Designing a nanobody against a Domibacillus PqqD family protein

The target is a PqqD family protein from an unclassified Domibacillus, and the sequence used may be one domain of it. The site spans a stretch of β-strand and the neighbouring helices. The binder is a 122-residue nanobody, numbered sequentially along its chain and not by an antibody scheme. Nothing here comes from a binding experiment, as structures and outcomes alike are predictions.

Target sequence: MTTYVRKSEADAVELDGEWIILNMEQYTVTTINEVGGFCWELLRDKQTPESIAQAVMKEYDTQGRAVEADIEEFLAHLSRCELVDYERE

Starting nanobody: QVQLVESGGGLVQAGASLRLSCAASGSLLTDDSYTMGWYRQAPGKQRELVAAIRSGDGSTNYADSVKGRFTISRDRAKNMVYLQMNSLKPEDTAVYYCNFLLTDEFLRTQSWGQGTQVTVSS

This is the structural model for those sequences.
Amino acid sequence: MTTYVRKSEADAVELDGEWIILNMEQYTVTTINEVGGFCWELLRDKQTPESIAQAVMKEYDTQGRAVEADIEEFLAHLSRCELVDYERE
Amino acid sequence: QVQLVESGGGLVQAGASLRLSCAASGSLLTDDSYTMGWYRQAPGKQRELVAAIRSGDGSTNYADSVKGRFTISRDRAKNMVYLQMNSLKPEDTAVYYCNFLLTDEFLRTQSWGQGTQVTVSS
Repeated sequence: MTTYVRKSEADAVELDGEWIILNMEQYTVTTINEVGGFCWELLRDKQTPESIAQAVMKEYDTQGRAVEADIEEFLAHLSRCELVDYERE
Repeated sequence: QVQLVESGGGLVQAGASLRLSCAASGSLLTDDSYTMGWYRQAPGKQRELVAAIRSGDGSTNYADSVKGRFTISRDRAKNMVYLQMNSLKPEDTAVYYCNFLLTDEFLRTQSWGQGTQVTVSS
């Protein structure tokens, strides 16, 4: 089981549930859409891909999409962009 | 991380050719789902897409104004992306930027090079 938590809010701006994050060390700009922003807020606390997926399915109409797979990809991308820490338990 | 360094710009006459190069490096390049591209910005205008190439299947996309004249290509082994620009016109004058784009259902991550000037005189 892998848990994730967001690293830092430095150089981040939130507008209407969307986020813009600058990474000056990686020379990247990351934008996170409204649903991703919901997930990003949950990541203030330790989360698993399953816990985030359950929260998304409860809040939004996903119509049977593979939400957990989308969340796993999102978390992997956040990790590679150095926006989250993770722990394997 | 991803660092992008452009080269190959310059001043040329209308009808000439140039080849732009973008050297890419960094840890983000290990994902097969990213897109590399070339954008340009002329004075007083917004930055616009010129050409893009997907890392996975190598599929390409071009702005209408450059179709048939410009070709984007890559060398995966060297992490190089190229823009071959033929039959250059004064309207092609701009700063050309290399771009990295990583996307999923929730996220877009972009990085830009510092740009290389292309000037086409009539």

At the start, CDR3 pairs its backbone with target V29, T31 and N33. Its F106 and L107 lie against the helices around target F74, while CDR1 residues L28 and D31 reach target R80. Each candidate adds substitutions to the incumbent, the best design so far, and is compared with it.

S27I+T30Y+L107V is predicted to be neutral, so the starting design remains the incumbent. The CDR1 positions 27 and 30 only graze the target beforehand and make no steady contact afterwards. In CDR3, the shorter V107 gives up target T30 and L78 but keeps F74 and H77 and adds I32, suggesting some tolerance for a smaller aliphatic group.

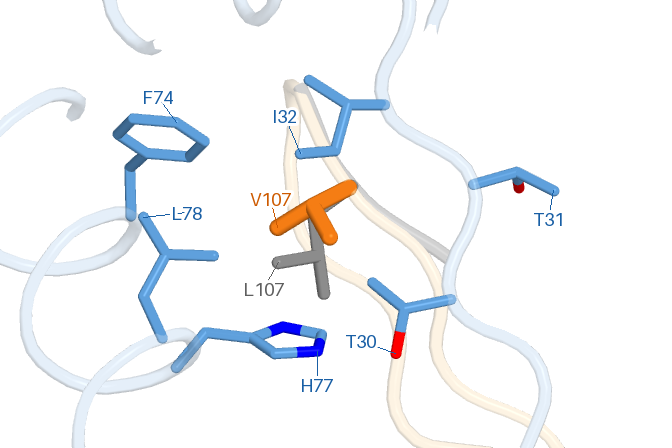
L107V near target I32, F74, H77 and L78, with the old side chain gray, the new one orange and target residues blue. Only one of the repeated predictions is pictured each time, with dashes for its possible hydrogen bonds; the text counts only contacts that most of the models share.

L28Y+D31S+L102V is expected to hurt. Y28 still lies against target R80 and C81 but lacks the leucine's backbone hydrogen bond to R80. S31 loses the aspartate's salt bridge to R80 and its hydrogen bond to target H77. In CDR3, V102 touches H77 as leucine does, so the cost probably lies in CDR1.

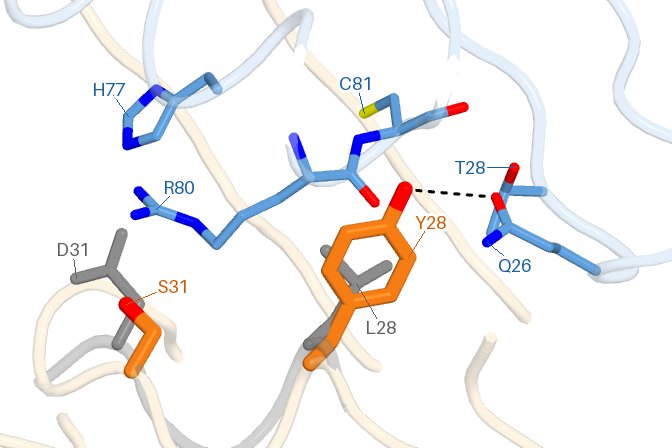
L28Y and D31S beside target H77, R80 and C81.

L28Q+D31Y is predicted to be strongly deleterious. Q28 has no steady contact and Y31 only brushes target R80. Losing both nonpolar packing and charge pairing appears to leave this edge of the site unanchored.

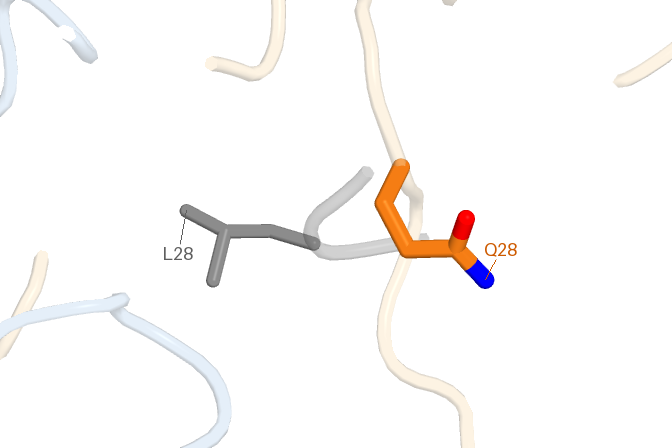
L28Q, with the old binder laid onto the new pose and no target residue close enough to draw.

D104E+F106Y+R108Q, all in CDR3, is predicted to stabilize the complex and becomes the incumbent. Y106 keeps the phenylalanine's backbone bond to target N33 and its seat among V35, G36, D70, I71 and F74. Q108 retains the backbone pairing with target T31, and E104 still hydrogen-bonds to target H77, despite lying near the like-charged E73. Framework residue Q1 gains bonds to target T28 and C81. The substituted positions change their contacts little, and none can be credited alone.

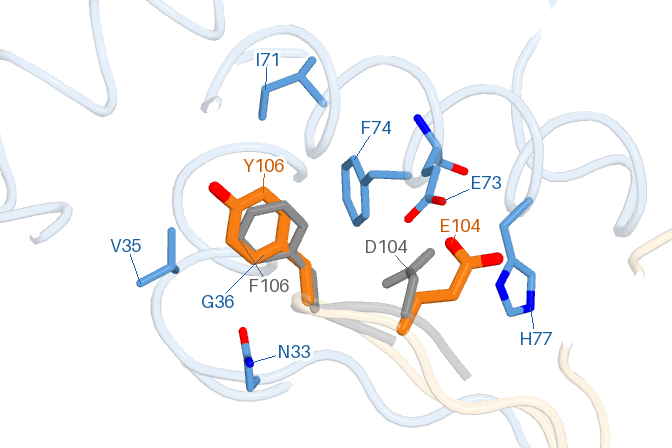
F106Y and D104E with target N33, V35, I71, E73, F74 and H77.

T30D+E105N+S111Y is predicted to destabilize the complex. In CDR3, N105 keeps the backbone bond to target N33 and hydrogen-bonds to D70, but forfeits the salt bridge that E105 makes with target R65 in the incumbent. Y111 settles against target T28, D30 has no steady contact, and binder Q1 loses several contacts. The missing charge pair is a plausible cause.

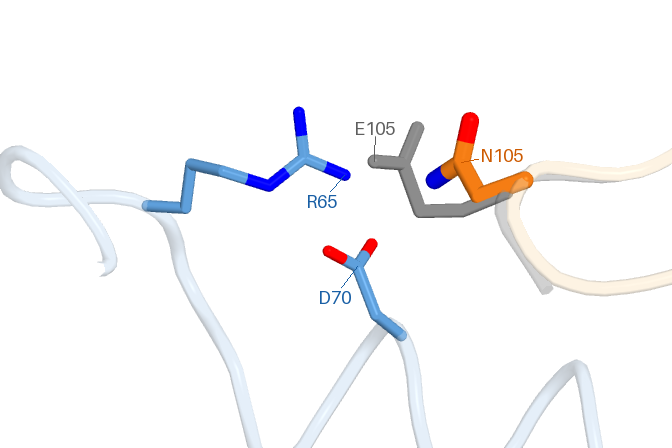
E105N next to target R65 and D70.

T30D+L102Y+S111Y is predicted to be beneficial and takes over as incumbent. Y102 keeps the leucine's contact with target H77 and adds a hydrogen bond to E73, which leucine cannot offer. D30 and Y111 behave as in the previous candidate, so the difference between the two points to keeping E105, gaining Y102, or both.

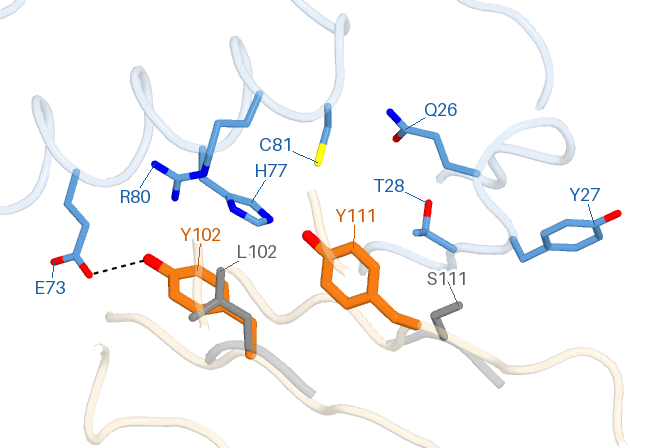
S111Y and L102Y with target Y27, T28, E73 and H77.

With L107I+Y111A, no real change is predicted, and the incumbent stays. I107 reaches the same target residues as leucine, namely T30, I32, F74, H77 and L78. A111 still touches target T28, which suggests that a ring is dispensable there.

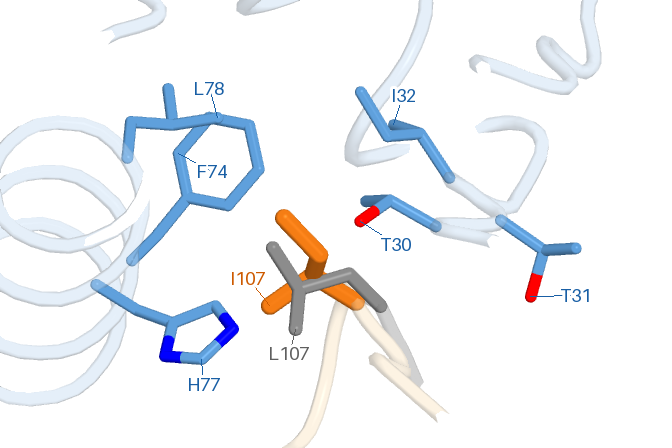
L107I among target T30, I32, F74, H77 and L78.

Y102W+Q108P+Y111F is expected to hurt badly, and no reliable binding arrangement emerges. Proline lacks a backbone NH, so it could disrupt the pairing of position 108 with target T31. W102 also lacks the hydroxyl available for bonding to target E73. Both explanations rest on chemistry alone.

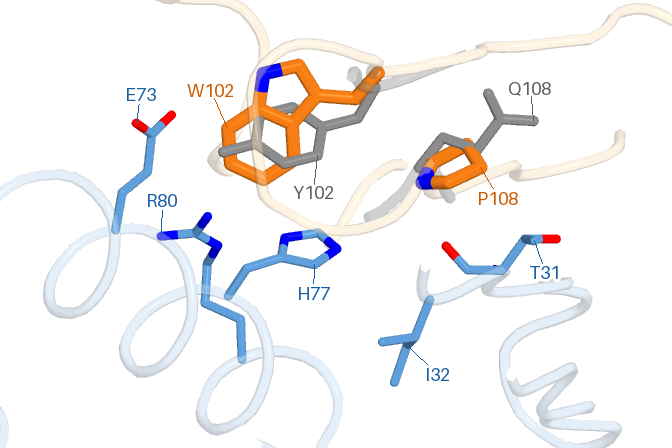
Y102W and Q108P laid onto the earlier pose, near target T31, E73 and H77.

E104G+Y106R+Y111Q is predicted to be severely destabilizing, leaving the binder's placement uncertain. Arginine would bring a charge into the largely nonpolar pocket lined by target V35, I71 and F74. Glycine removes the side chain that meets target E73 and may loosen the loop.

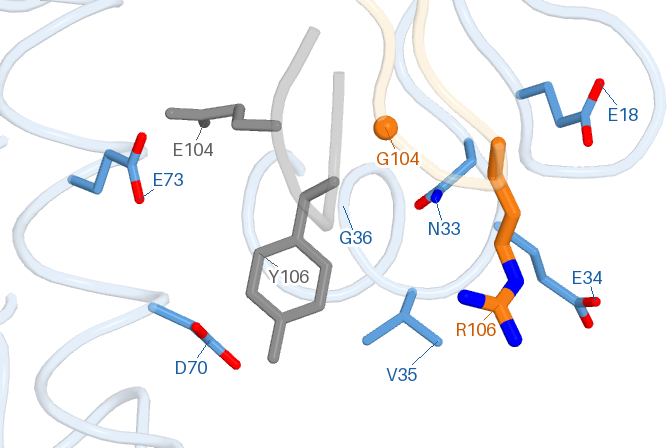
Y106R and E104G laid onto the earlier pose, near target N33, V35, D70 and E73.

D31I+S33I, in CDR1, is expected to help and gives the new incumbent. By this stage D31 has no steady target contact, so no salt bridge is sacrificed, and I31 rests against target R80, presumably along its aliphatic stem. Position 33 makes no lasting contact before or after. The binder's N-terminus also shifts, with Q1 pairing with the backbone of target E25 and V2 meeting target Y27. The share of each substitution is unknown.

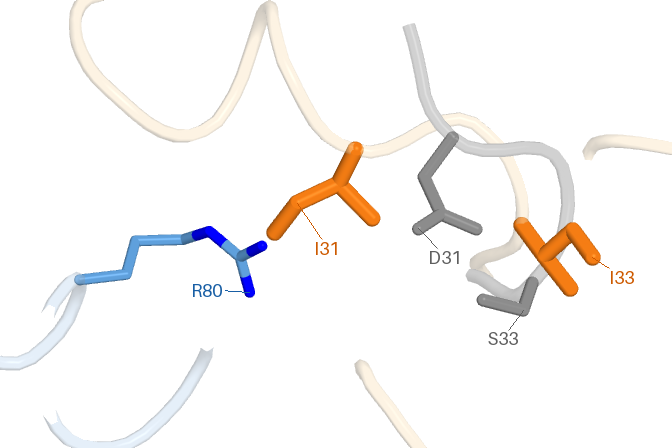
D31I and S33I near target R80, with the old binder laid onto the new pose.

Y102L+E104I+Y111S is predicted to be markedly deleterious. L102 keeps target H77 but drops the bond to E73, and I104 loses the bond to the backbone of target F74. S111 bonds to the backbone of target Q26 and Y27, while the N-terminal contacts with target E25 and Y27 disappear. Removing the like charge beside E73 does not rescue this combination, perhaps because the polar contacts matter more.

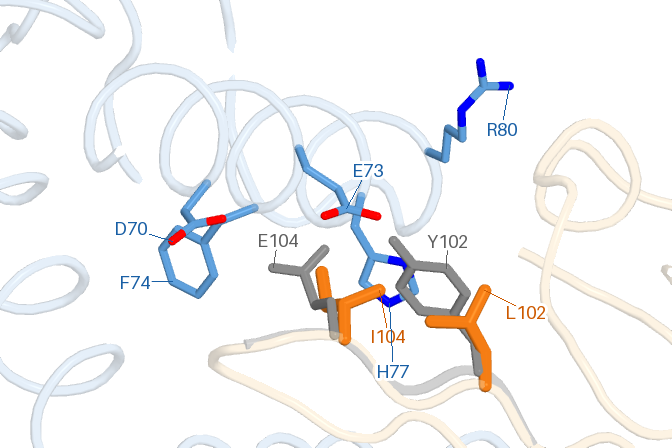
E104I and Y102L beside target E73, F74 and H77.

Q108R+T109V+Y111F is expected to hurt greatly and yields no trustworthy model of the complex. In the incumbent, T109 hydrogen-bonds to target T30 and H77, and valine has a similar shape without the hydroxyl. Since the starting design accommodates R108 and position 111 accepts alanine, T109V is the likeliest cause, though it is not tested alone.

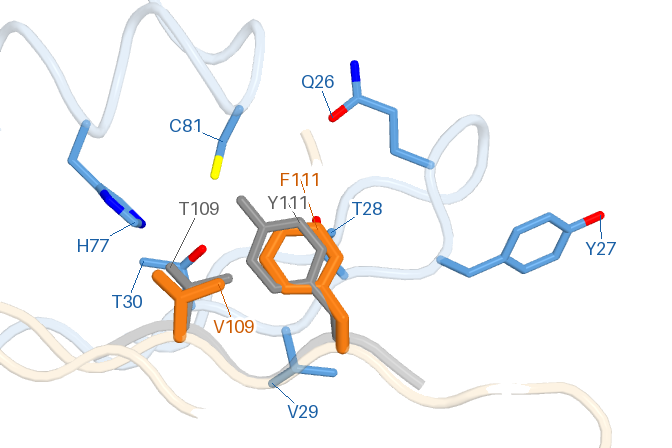
T109V and Y111F with target Y27, T28, T30 and H77.

I31V+L107W is predicted to destabilize the complex sharply. The shorter V31 no longer holds target R80. W107 gains target E73 and a hydrogen bond to H77 but loses L78, and binder Y102 loses its bond to E73. The indole may be too bulky to sit where leucine does.

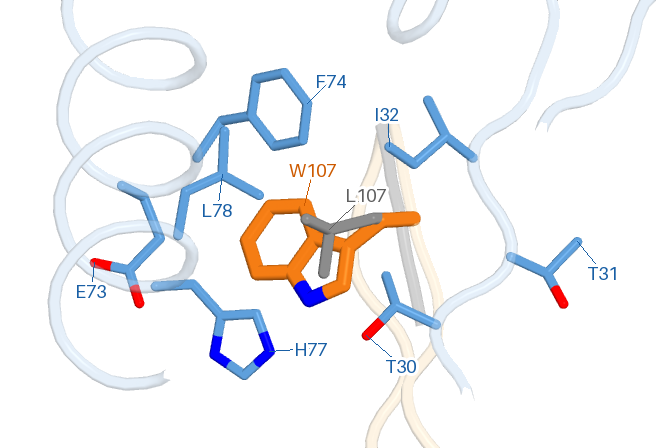
L107W among target I32, E73, F74, H77 and L78.

For E105T+Y106K+L107M the prediction is strongly deleterious, with no dependable binding mode. Threonine cannot form the salt bridge to target R65, and lysine replaces the ring beside target F74 with a flexible, charged chain. These changes could mask any effect of M107.

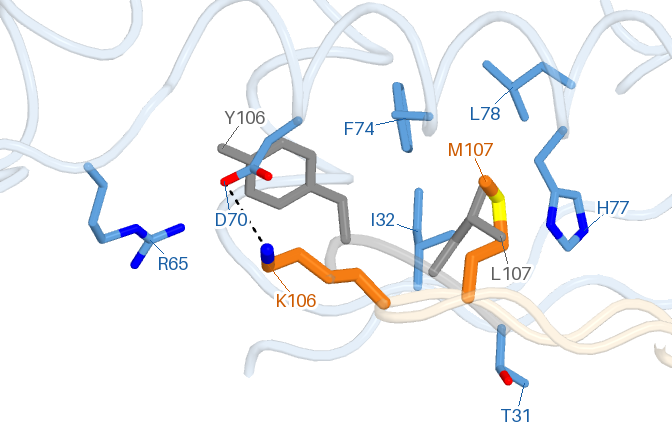
Y106K and L107M near target I32, D70, F74 and L78.

E104A+Y106W+L107F is expected to hurt. W106 keeps the tyrosine's contacts and also reaches target C39, so the pocket seems able to hold a larger ring. However, F107 loses target T30 and L78, and A104 scarcely meets target E73 and loses the bond to F74. These losses may outweigh whatever tryptophan offers.

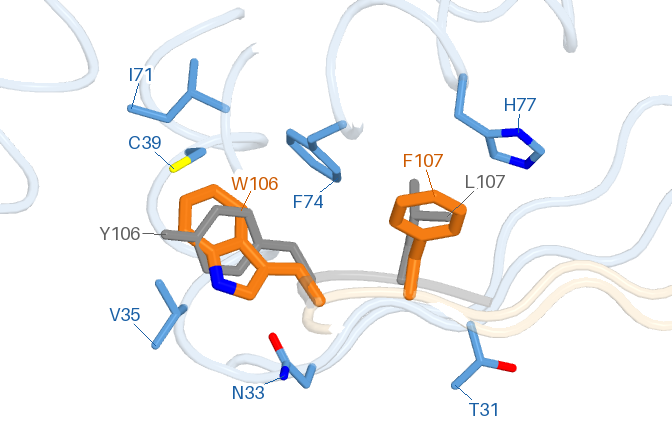
Y106W and L107F with target V35, C39, I71, F74 and H77.

Y102W+L107Q is predicted to be highly destabilizing. W102 lies against target H77 and R80 without bonding to E73, and binder I31 loses R80. Q107 hydrogen-bonds to H77 but leaves target T30 and L78, and its amide is probably a poor match for this mostly nonpolar patch.

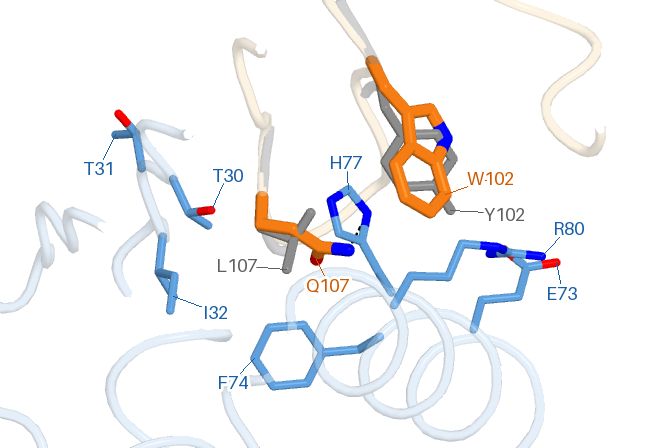
L107Q and Y102W near target I32, E73, H77 and R80.

E105Q+Y106I+L107Y is expected to hurt severely. Q105 keeps only the backbone bond to target N33, losing the R65 salt bridge. I106 no longer reaches target V35, G36, D70 or I71, apparently leaving the pocket underfilled. Y107 bonds to target E73 but, like the other rings tried there, misses L78.

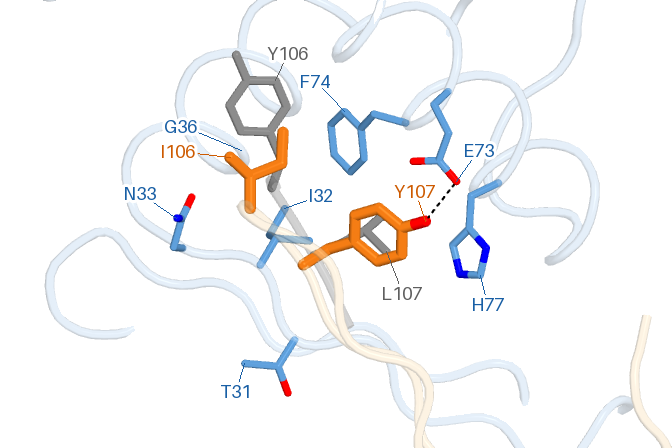
Y106I and L107Y with target I32, N33, G36, E73 and F74.

Y102R+E105D+Y106F is predicted to be very deleterious, and the binder finds no convincing position. Phenylalanine fills the pocket in the starting design, so suspicion falls on the other substitutions. D105 may be too short to reach target R65, and R102 puts a positive charge near target H77 and R80.

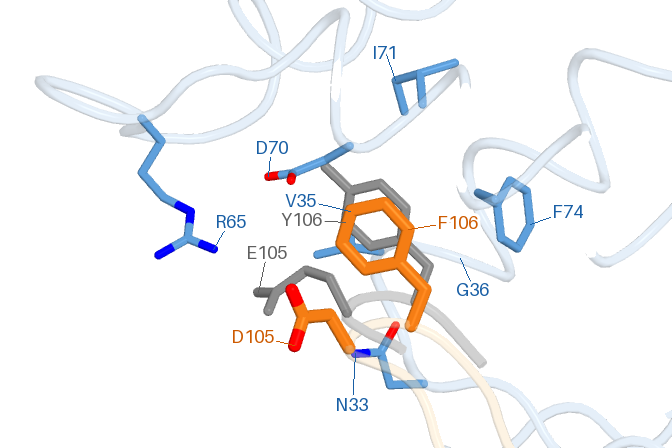
Y106F and E105D near target V35, R65, D70 and F74.

The best design overall carries T30D+D31I+S33I+L102Y+D104E+F106Y+R108Q+S111Y. It is predicted to be far better than the start, and its interface is modelled with confidence.

Final nanobody: QVQLVESGGGLVQAGASLRLSCAASGSLLDIDIYTMGWYRQAPGKQRELVAAIRSGDGSTNYADSVKGRFTISRDRAKNMVYLQMNSLKPEDTAVYYCNFLYTEEYLQTQYWGQGTQVTVSS

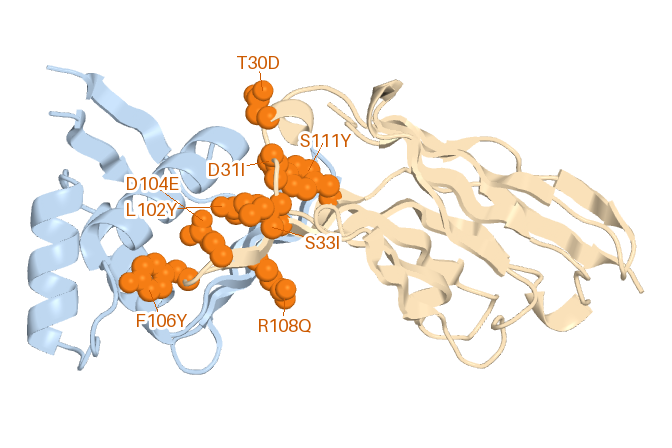
The final complex, with the target pale blue, the binder pale orange and side chains that differ from the start as orange spheres.

Against this target, the predictions favor a CDR3 whose backbone pairs with target V29, T31 and N33, with an aromatic ring at binder position 106 in the pocket by target V35, I71 and F74. Position 107 suits leucine or isoleucine, and valine appears tolerated. Around this core, the preferred binder residues are E105 for target R65, T109 for target T30 and H77, Y102 for target E73, and E104 against the same helix. In CDR1, I31 provides packing against target R80, while position 111 in CDR3 seems comparatively permissive.

The predictions argue against charged or small side chains at 106, rings or an amide at 107, proline at 108, and loss of the glutamate at 105 or the hydroxyl at 109. Every candidate combines substitutions, so these preferences are inferred from patterns across candidates.